# Reading a nanobody interface on a STAS domain protein

A phenylalanine on a short helix marks this site on a STAS domain-containing protein from Methanobrevibacter, with aliphatic side chains and glutamates around it.

Target sequence: MLINIGAEFGTHLETSEVAVELIDILNKIPKDDFIIDFKDVSFITMNFAQAYYNAKYQSEKRISEINISDEISVVMGAADEACNP

Starting nanobody: EVQLVESGGGLVQPGGSLRLSCAASGFDFDLFSMSWVRQAPGKGLEWVATIRSTSDATDYVDSVKGRFTISRDNAKKSLYLQMNSLRAEDTAVYYCAASAFGDDSDPTAAEYRGQGTLVTVSS

A model of the two together, with the target as the first chain:
């Protein structure tokens, strides 16, 4: 299932609460596989990114990401490594 | 079965106000983005407003900004449109539309749409 996260939460993902809410919604949807499309996201914080990966790795769902821009990829990569050593 | 039922349309004078309602059933309303679309006589569908399921984020077509307010009540599975300062060009059939979480497609082509409620703005 393809999810445009920027359409739902805006171009700036700034809080841990947004990340937790996203994964909570995915856990309620009766699908096993999700693709999170970052095409409309231009900015994230480390707070969002760390909460996103922490919640992702606790979820039973298979979650993948596409269209992470070069600008935000450093923060996303750092948060991923921090949550999945 | 998905059902969307609009109500609250009617005849109103220019500058007047009207509140539309949409009762939803047959799907998990909390997970859907809800939109209003309208069709003026002899015209195609026009997107009016959208409210997101999660952040209650709203967006409006420029011609209604500052005059219309979209809202939702997830406990009542209901969508609303408060229309103030109505103009003759607001005359249309208004439809409630539902889109799945994260769907960024055009709401005028939404899979689920009601039968509509008529709003007539005339002296």
């Amino acid at each position: 299932m393809l999810i445009n996260i920027g359409a739902e939460f805006g171009t700036h993902l700034e809080t841990s609460e947004v990340a937790v809410e996203l994964i909570d919604i995915l856990n309620k949807i009766p699908k096993d596989d999700f693709i999170i499309d970052f095409k409309d996201v231009s900015f994230i914080t480390m707070n969002f990114a760390q909460a996103y990966y922490n919640a992702k790795y606790q979820s039973e769902k298979r979650i993948s990401e596409i269209n992470i821009s070069d600008e935000i990829s450093v923060v996303m990569g750092a948060a991923d490594e921090a949550c999945n050593p | 079965e998905v059902q969307l039922v609009e109500s609250g349309g009617g005849l109103v004078q220019p500058g007047g106000s009207l509140r539309l309602s949409c009762a939803a059933s047959g799907f998990d309303f909390d997970l859907f983005s809800m939109s209003w679309v309208r069709q003026a006589p002899g015209k195609g569908l026009e997107w009016v407003a959208t409210i997101r399921s999660t952040s209650d984020a709203t967006d409006y077509v420029d011609s209604v900004k500052g005059r219309f307010t979209i809202s939702r009540d997830n406990a009542k599975k209901s969508l609303y449109l408060q229309m103030n300062s109505l103009r003759a060009e607001d005359t249309a059939v208004y439809y409630c539309a539902a889109s799945a979480f994260g769907d960024d497609s055009d709401p005028t082509a939404a899979e689920y749409r009601g039968q509509g409620t008529l709003v007539t703005v005339s002296s």

All structures and binding effects here are computed, not measured. Numbering runs sequentially along each chain and follows no antibody scheme.

That phenylalanine is the target's F9. At the start, the binder meets it with T54 in CDR2 and F101 in CDR3, while L31 in CDR1 rests on target I25. Each candidate mutates the binder and is compared with the parent, the best design so far.

## T54->I

Q: Does T54->I weaken or strengthen the predicted grip on the target?

A: Neither; it is essentially unchanged. Isoleucine keeps threonine's contacts with target F9 and I25 and adds E21, but the extra nonpolar surface seems to earn little. The parent stays.

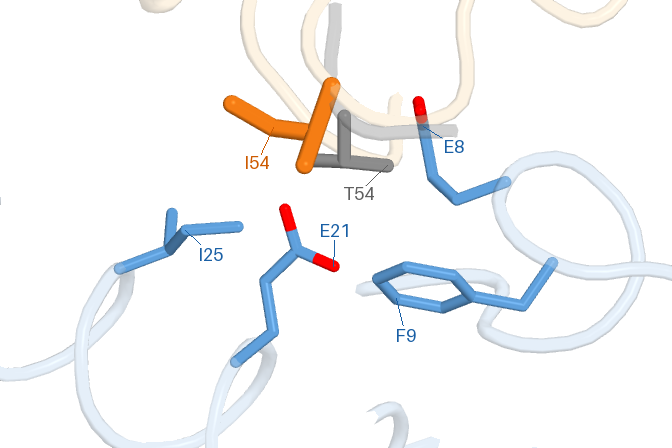
T54->I beside target E8, F9, E21 and I25, with the old side chain gray, the new one orange and target residues blue. Throughout, dashed lines are the polar contacts of just the one model drawn; a bond that most other predictions lack is treated as absent in the text.

## R52->Y

Q: What's the likely effect of R52->Y?

A: A large predicted loss in binding. This CDR2 arginine hydrogen-bonds to the backbone of target A7 and lies against E8. With tyrosine, the binder cannot be placed reliably, perhaps because a rigid ring fits poorly where a flexible chain can bend.

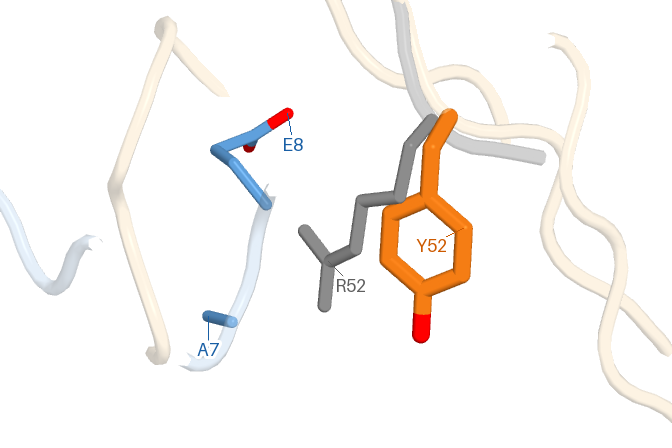
R52->Y near target A7 and E8.

## T54->D

Q: What's the computed effect of T54->D on binding?

A: Negative, strongly so. Threonine touches target F9 and I25, whereas the aspartate candidate has no dependable pose. A carboxylate is probably unwelcome against that nonpolar surface, with acidic E21 nearby.

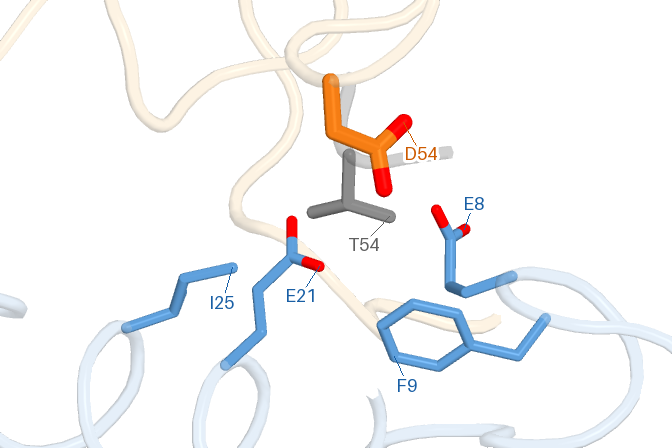
T54->D with target E8, F9, E21 and I25.

## S53->A/D56->R/A57->V

Q: If we swap in S53->A/D56->R/A57->V, does the binder hold on any differently?

A: Yes, it is predicted to hold better, and this becomes the parent. CDR2 positions 56 and 57 go from making no lasting contact to meeting target F9, and R56 also touches target V18 and forms a salt bridge with E21. Position 53 still only grazes target E8.

Elsewhere, L31 gains target K28, F101 loses target L26, and G102 and D104 lose hydrogen bonds to target N4. Trading an acid for a base near E21 plausibly helps, though this comparison isolates none of the mutations.

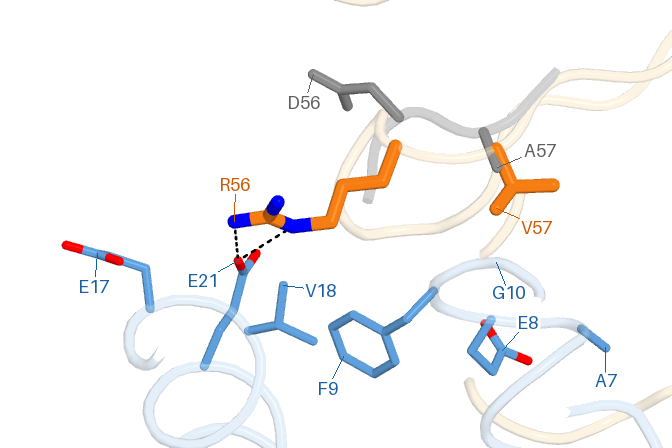
D56->R/A57->V, with the old binder laid onto the new pose, near target A7, E8, F9, G10, E17, V18 and E21.

## A53->I

Q: Would A53->I weaken or strengthen the modelled grip?

A: It weakens it. Alanine merely brushes target E8, and isoleucine leaves the pose uncertain. A branched side chain may crowd the loop, but no contacts confirm this.

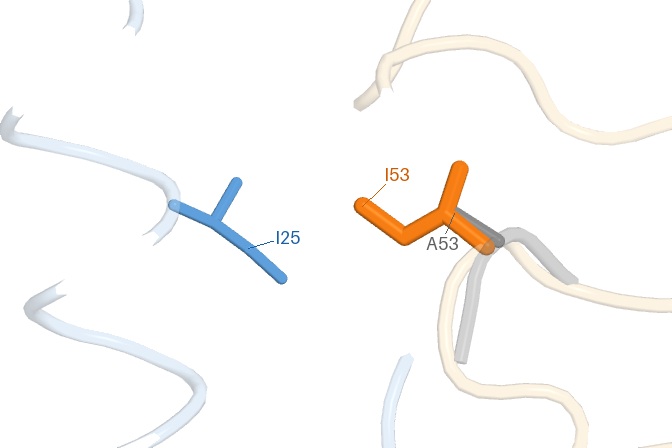
A53->I beside target I25.

## T54->V

Q: What is T54->V likely to do?

A: No real change in binding is expected, so the parent stays. Valine adds target I25 to threonine's contacts with F9 and E21. Hydrogen bonds appear from binder S55 to the target's E8 backbone, and from binder G102 and D104 to N4. Meanwhile L31, R52 and R56 lose packing against target K28, E8 and F9 respectively, which may offset the gains.

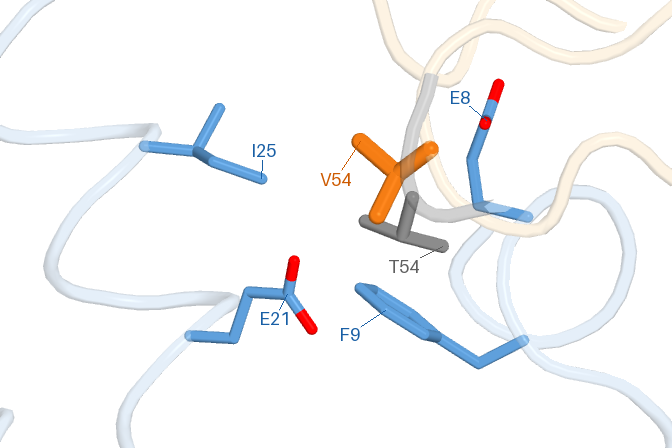
T54->V among target E8, F9, E21 and I25.

## L31->D/A53->K/F101->T

Q: Briefly, what's the predicted effect of L31->D/A53->K/F101->T?

A: Strongly negative. In the parent, L31 lies on target I25 and K28, A53 skims target E8, and F101 nestles among target I3, E8, F9, I25 and I29. The candidate finds no reliable pose. Lost hydrophobic packing is a reasonable suspect, but the blame cannot be divided.

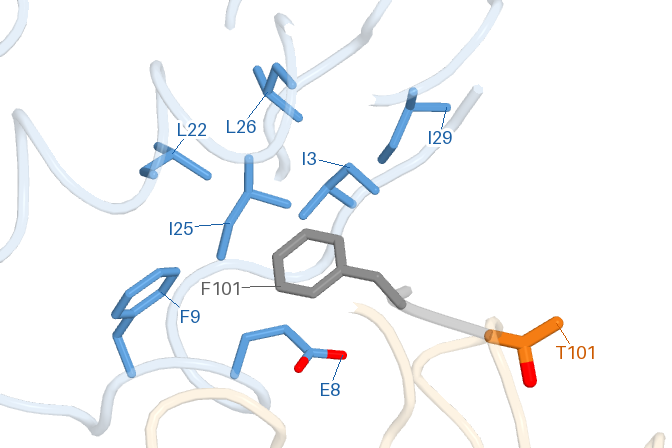
F101->T, laid onto the parent's pose, among target I3, E8, F9, L22, I25, L26 and I29.

## G102->F

Q: With G102->F swapped in, does the hold change?

A: Yes, the binder is predicted to lose much of its hold. This CDR3 glycine hydrogen-bonds to target E8 through its backbone, and phenylalanine yields no trustworthy complex. The loop probably runs too close to the target to admit a ring.

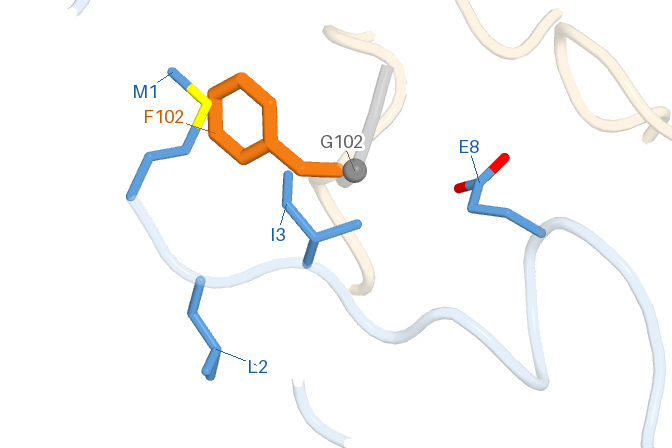
G102->F next to target M1, L2, I3 and E8.

## R56->L

Q: Is the computed grip weaker or stronger with R56->L?

A: Weaker. Leucine still touches target F9, but gives up V18 and the salt bridge to E21. Arginine's reach and charge appear to supply something that nonpolar packing alone cannot.

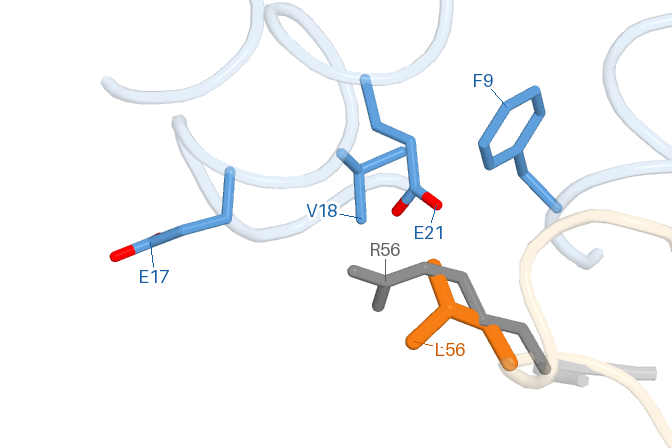
R56->L facing target F9, E17, V18 and E21.

## S33->K/R56->W/F101->V

Q: What's the likely result of S33->K/R56->W/F101->V?

A: A large loss in predicted binding. The mutations lengthen a CDR1 residue that hardly reaches target E8, remove the charge paired with target E21, and shrink the side chain lodged among target I3, F9, I25 and I29. No clear pose emerges, and any of them could be responsible.

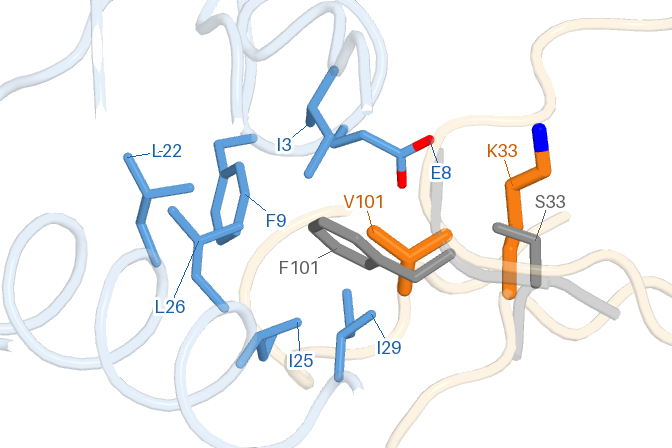
F101->V and S33->K with target I3, E8, F9, L22, I25, L26 and I29.

## F101->N

Q: How does F101->N affect modelled binding?

A: Negatively, by a wide margin. The phenyl ring sits in a largely hydrophobic pocket formed by target I3, E8, F9, I25 and I29, and with asparagine the binder has no settled placement. Because this mutation stands alone, it suggests that a small polar amide cannot replace the ring's buried surface.

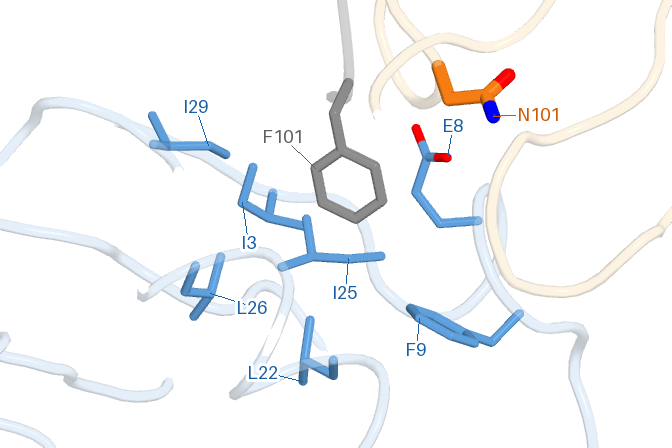
F101->N, laid onto the parent's pose, amid target I3, E8, F9, L22, I25, L26 and I29.

## T54->K

Q: If we swap in T54->K, does the binder hold on differently?

A: Yes, its predicted hold improves, and K54 is carried forward. Lysine keeps target F9 and E21 and adds I25. Binder S33 and the A53 backbone gain hydrogen bonds to target E8, and F101 regains target L26.

Isoleucine and valine reach the same residues without benefit, while aspartate fares badly. Positive charge near E21 may therefore be the difference, although lysine shows no salt bridge.

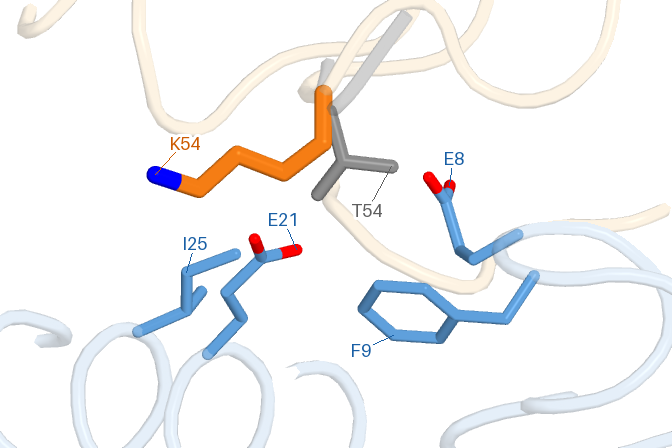
T54->K alongside target E8, F9, E21 and I25.

## R56->Y

Q: Does R56->Y loosen or tighten the predicted grip?

A: It loosens it greatly. In this parent, arginine rests on target F9 and forms salt bridges with E17 and E21, whereas tyrosine makes no consistent contact. The binder also loses the A53 hydrogen bond to target E8, V57's contact with F9 and L31's with K28. Arginine may help steady the whole loop.

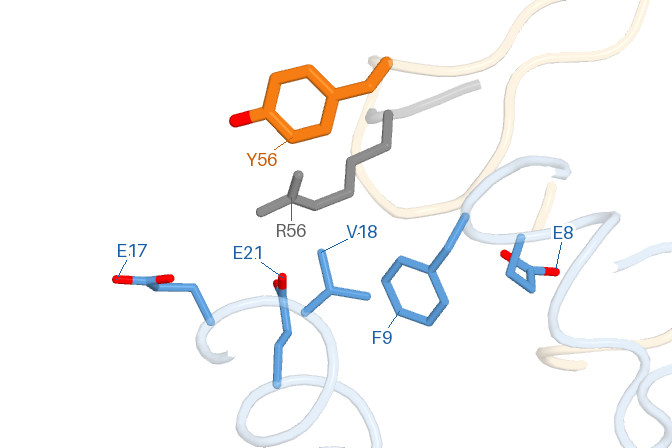
R56->Y near target E8, F9, E17, V18 and E21.

## A53->V

Q: What's the likely effect of A53->V?

A: A loss in computed binding. Valine reaches target I25, but the hydrogen bonds from binder positions 53 and 33 to E8 disappear. R52 loses packing on target A7, and K54 on target F9. Binder V57 now touches E8, and binder D104 brings a like charge close to it. As with isoleucine, branched bulk seems to disturb the fit.

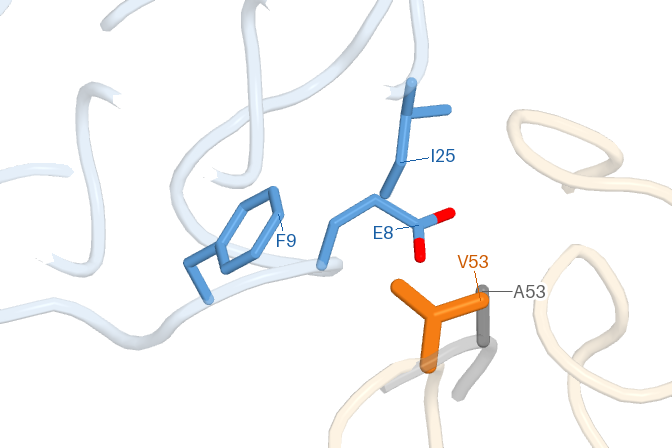
A53->V beside target E8, F9 and I25.

## R52->S

Q: In short, what's the predicted effect of R52->S on binding?

A: Strongly positive, making this the new parent. Arginine lies against target A7 and E8 and forms a salt bridge with E8. Serine stays against E8 and hydrogen-bonds to its backbone instead.

The gain comes despite losing that bridge, binder S33's hydrogen bond to E8 and K54's contact with target F9. Given tyrosine's result, a small polar residue probably lets CDR2 settle more comfortably against the target's main chain.

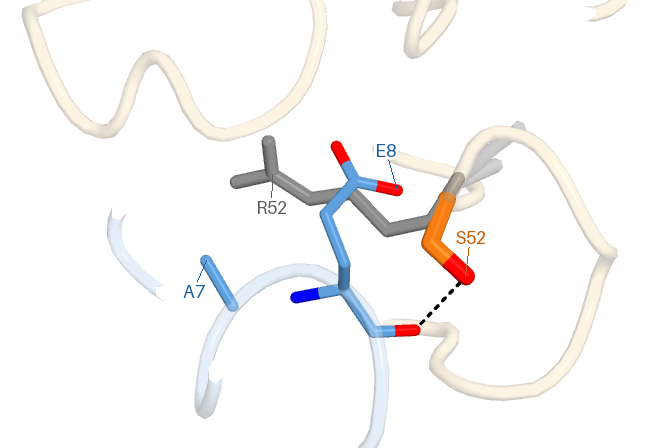
R52->S next to target A7 and E8.

## V57->S

Q: Does swapping in V57->S alter the binder's hold?

A: Yes, the modelled hold drops sharply. Valine presses against target F9, while serine only skims G6, A7, E8 and G10. The aromatic ring apparently needs a nonpolar partner here.

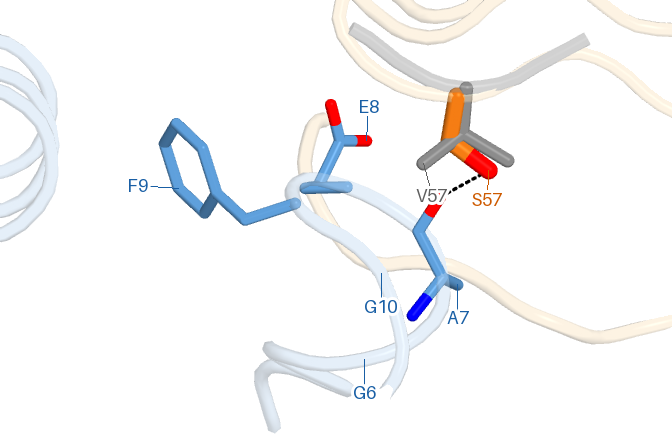
V57->S along target G6, A7, E8, F9 and G10.

## L31->I/K54->V/V57->S

Q: Does L31->I/K54->V/V57->S weaken or strengthen the expected grip?

A: It weakens it greatly. Position 31 keeps target I25 and trades K28 for I29. Position 54 keeps target E21 and trades I25 for F9. Position 57 leaves target F9 and scarcely reaches A7 and E8. V57->S is very costly alone and could explain the result, so the other mutations remain hard to judge.

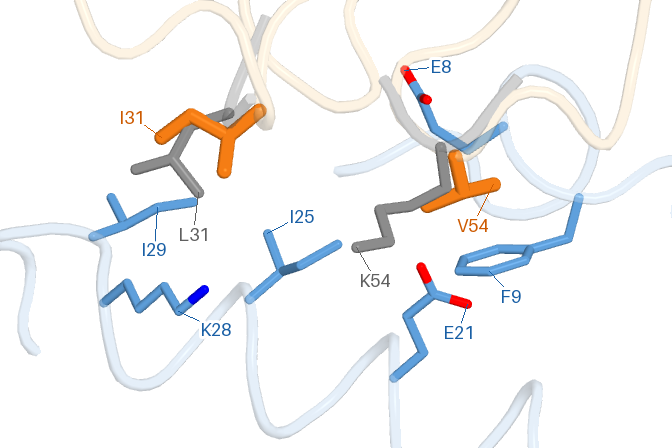
K54->V and L31->I with target E8, F9, E21, I25, K28 and I29.

## V57->L

Q: What is V57->L likely to do?

A: A loss in binding is predicted. Leucine retains target F9 and spreads onto A7, E8 and G10, so lost contacts do not explain the drop. Valine's compact shape may simply fit better.

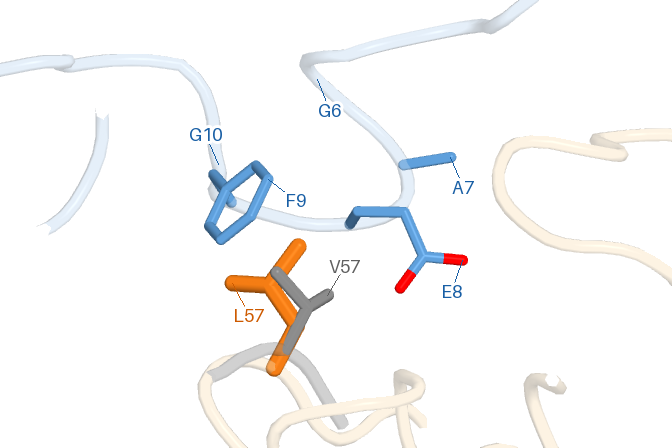
V57->L against target G6, A7, E8, F9 and G10.

## What this target wants

The best design carries R52->S/S53->A/T54->K/D56->R/A57->V. It is predicted to bind far better than the start, with a confidently modelled interface.

Final nanobody: EVQLVESGGGLVQPGGSLRLSCAASGFDFDLFSMSWVRQAPGKGLEWVATISAKSRVTDYVDSVKGRFTISRDNAKKSLYLQMNSLRAEDTAVYYCAASAFGDDSDPTAAEYRGQGTLVTVSS

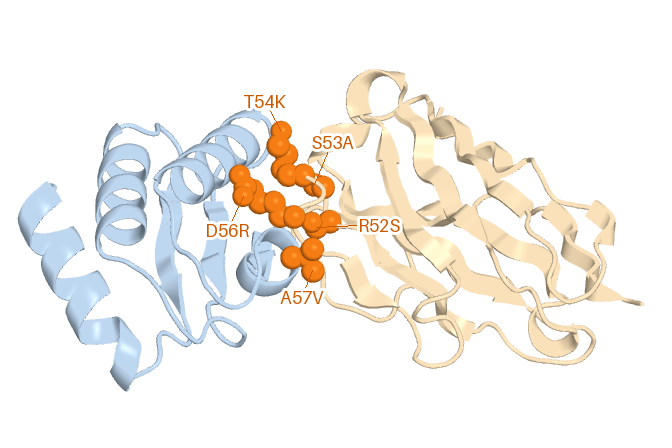
The whole final complex, with the target pale blue, the binder pale orange and side chains that differ from the start as orange spheres.

In CDR3, the predictions favor keeping the large hydrophobic F101 among target I3, E8, F9, L22, I25, L26 and I29. Beside it, the small G102 hydrogen-bonds through its backbone to target N4 and E8. Binder D104, never varied, bonds to target N4 and pairs with K39. In CDR1, L31 covers target I25 and K28, though it is never tested alone.

In CDR2, they favor small residues at 52 and 53, serine and alanine, both hydrogen-bonded to target E8. Long, positive side chains suit 54 and 56, where lysine and arginine combine packing with charge near target E21. A compact valine suits 57, against target F9.

The predictions disfavor tyrosine at binder position 52, branched bulk at 53, aspartate at 54, leucine or tyrosine at 56, serine or leucine at 57, a small polar residue at 101 and a bulky ring at 102.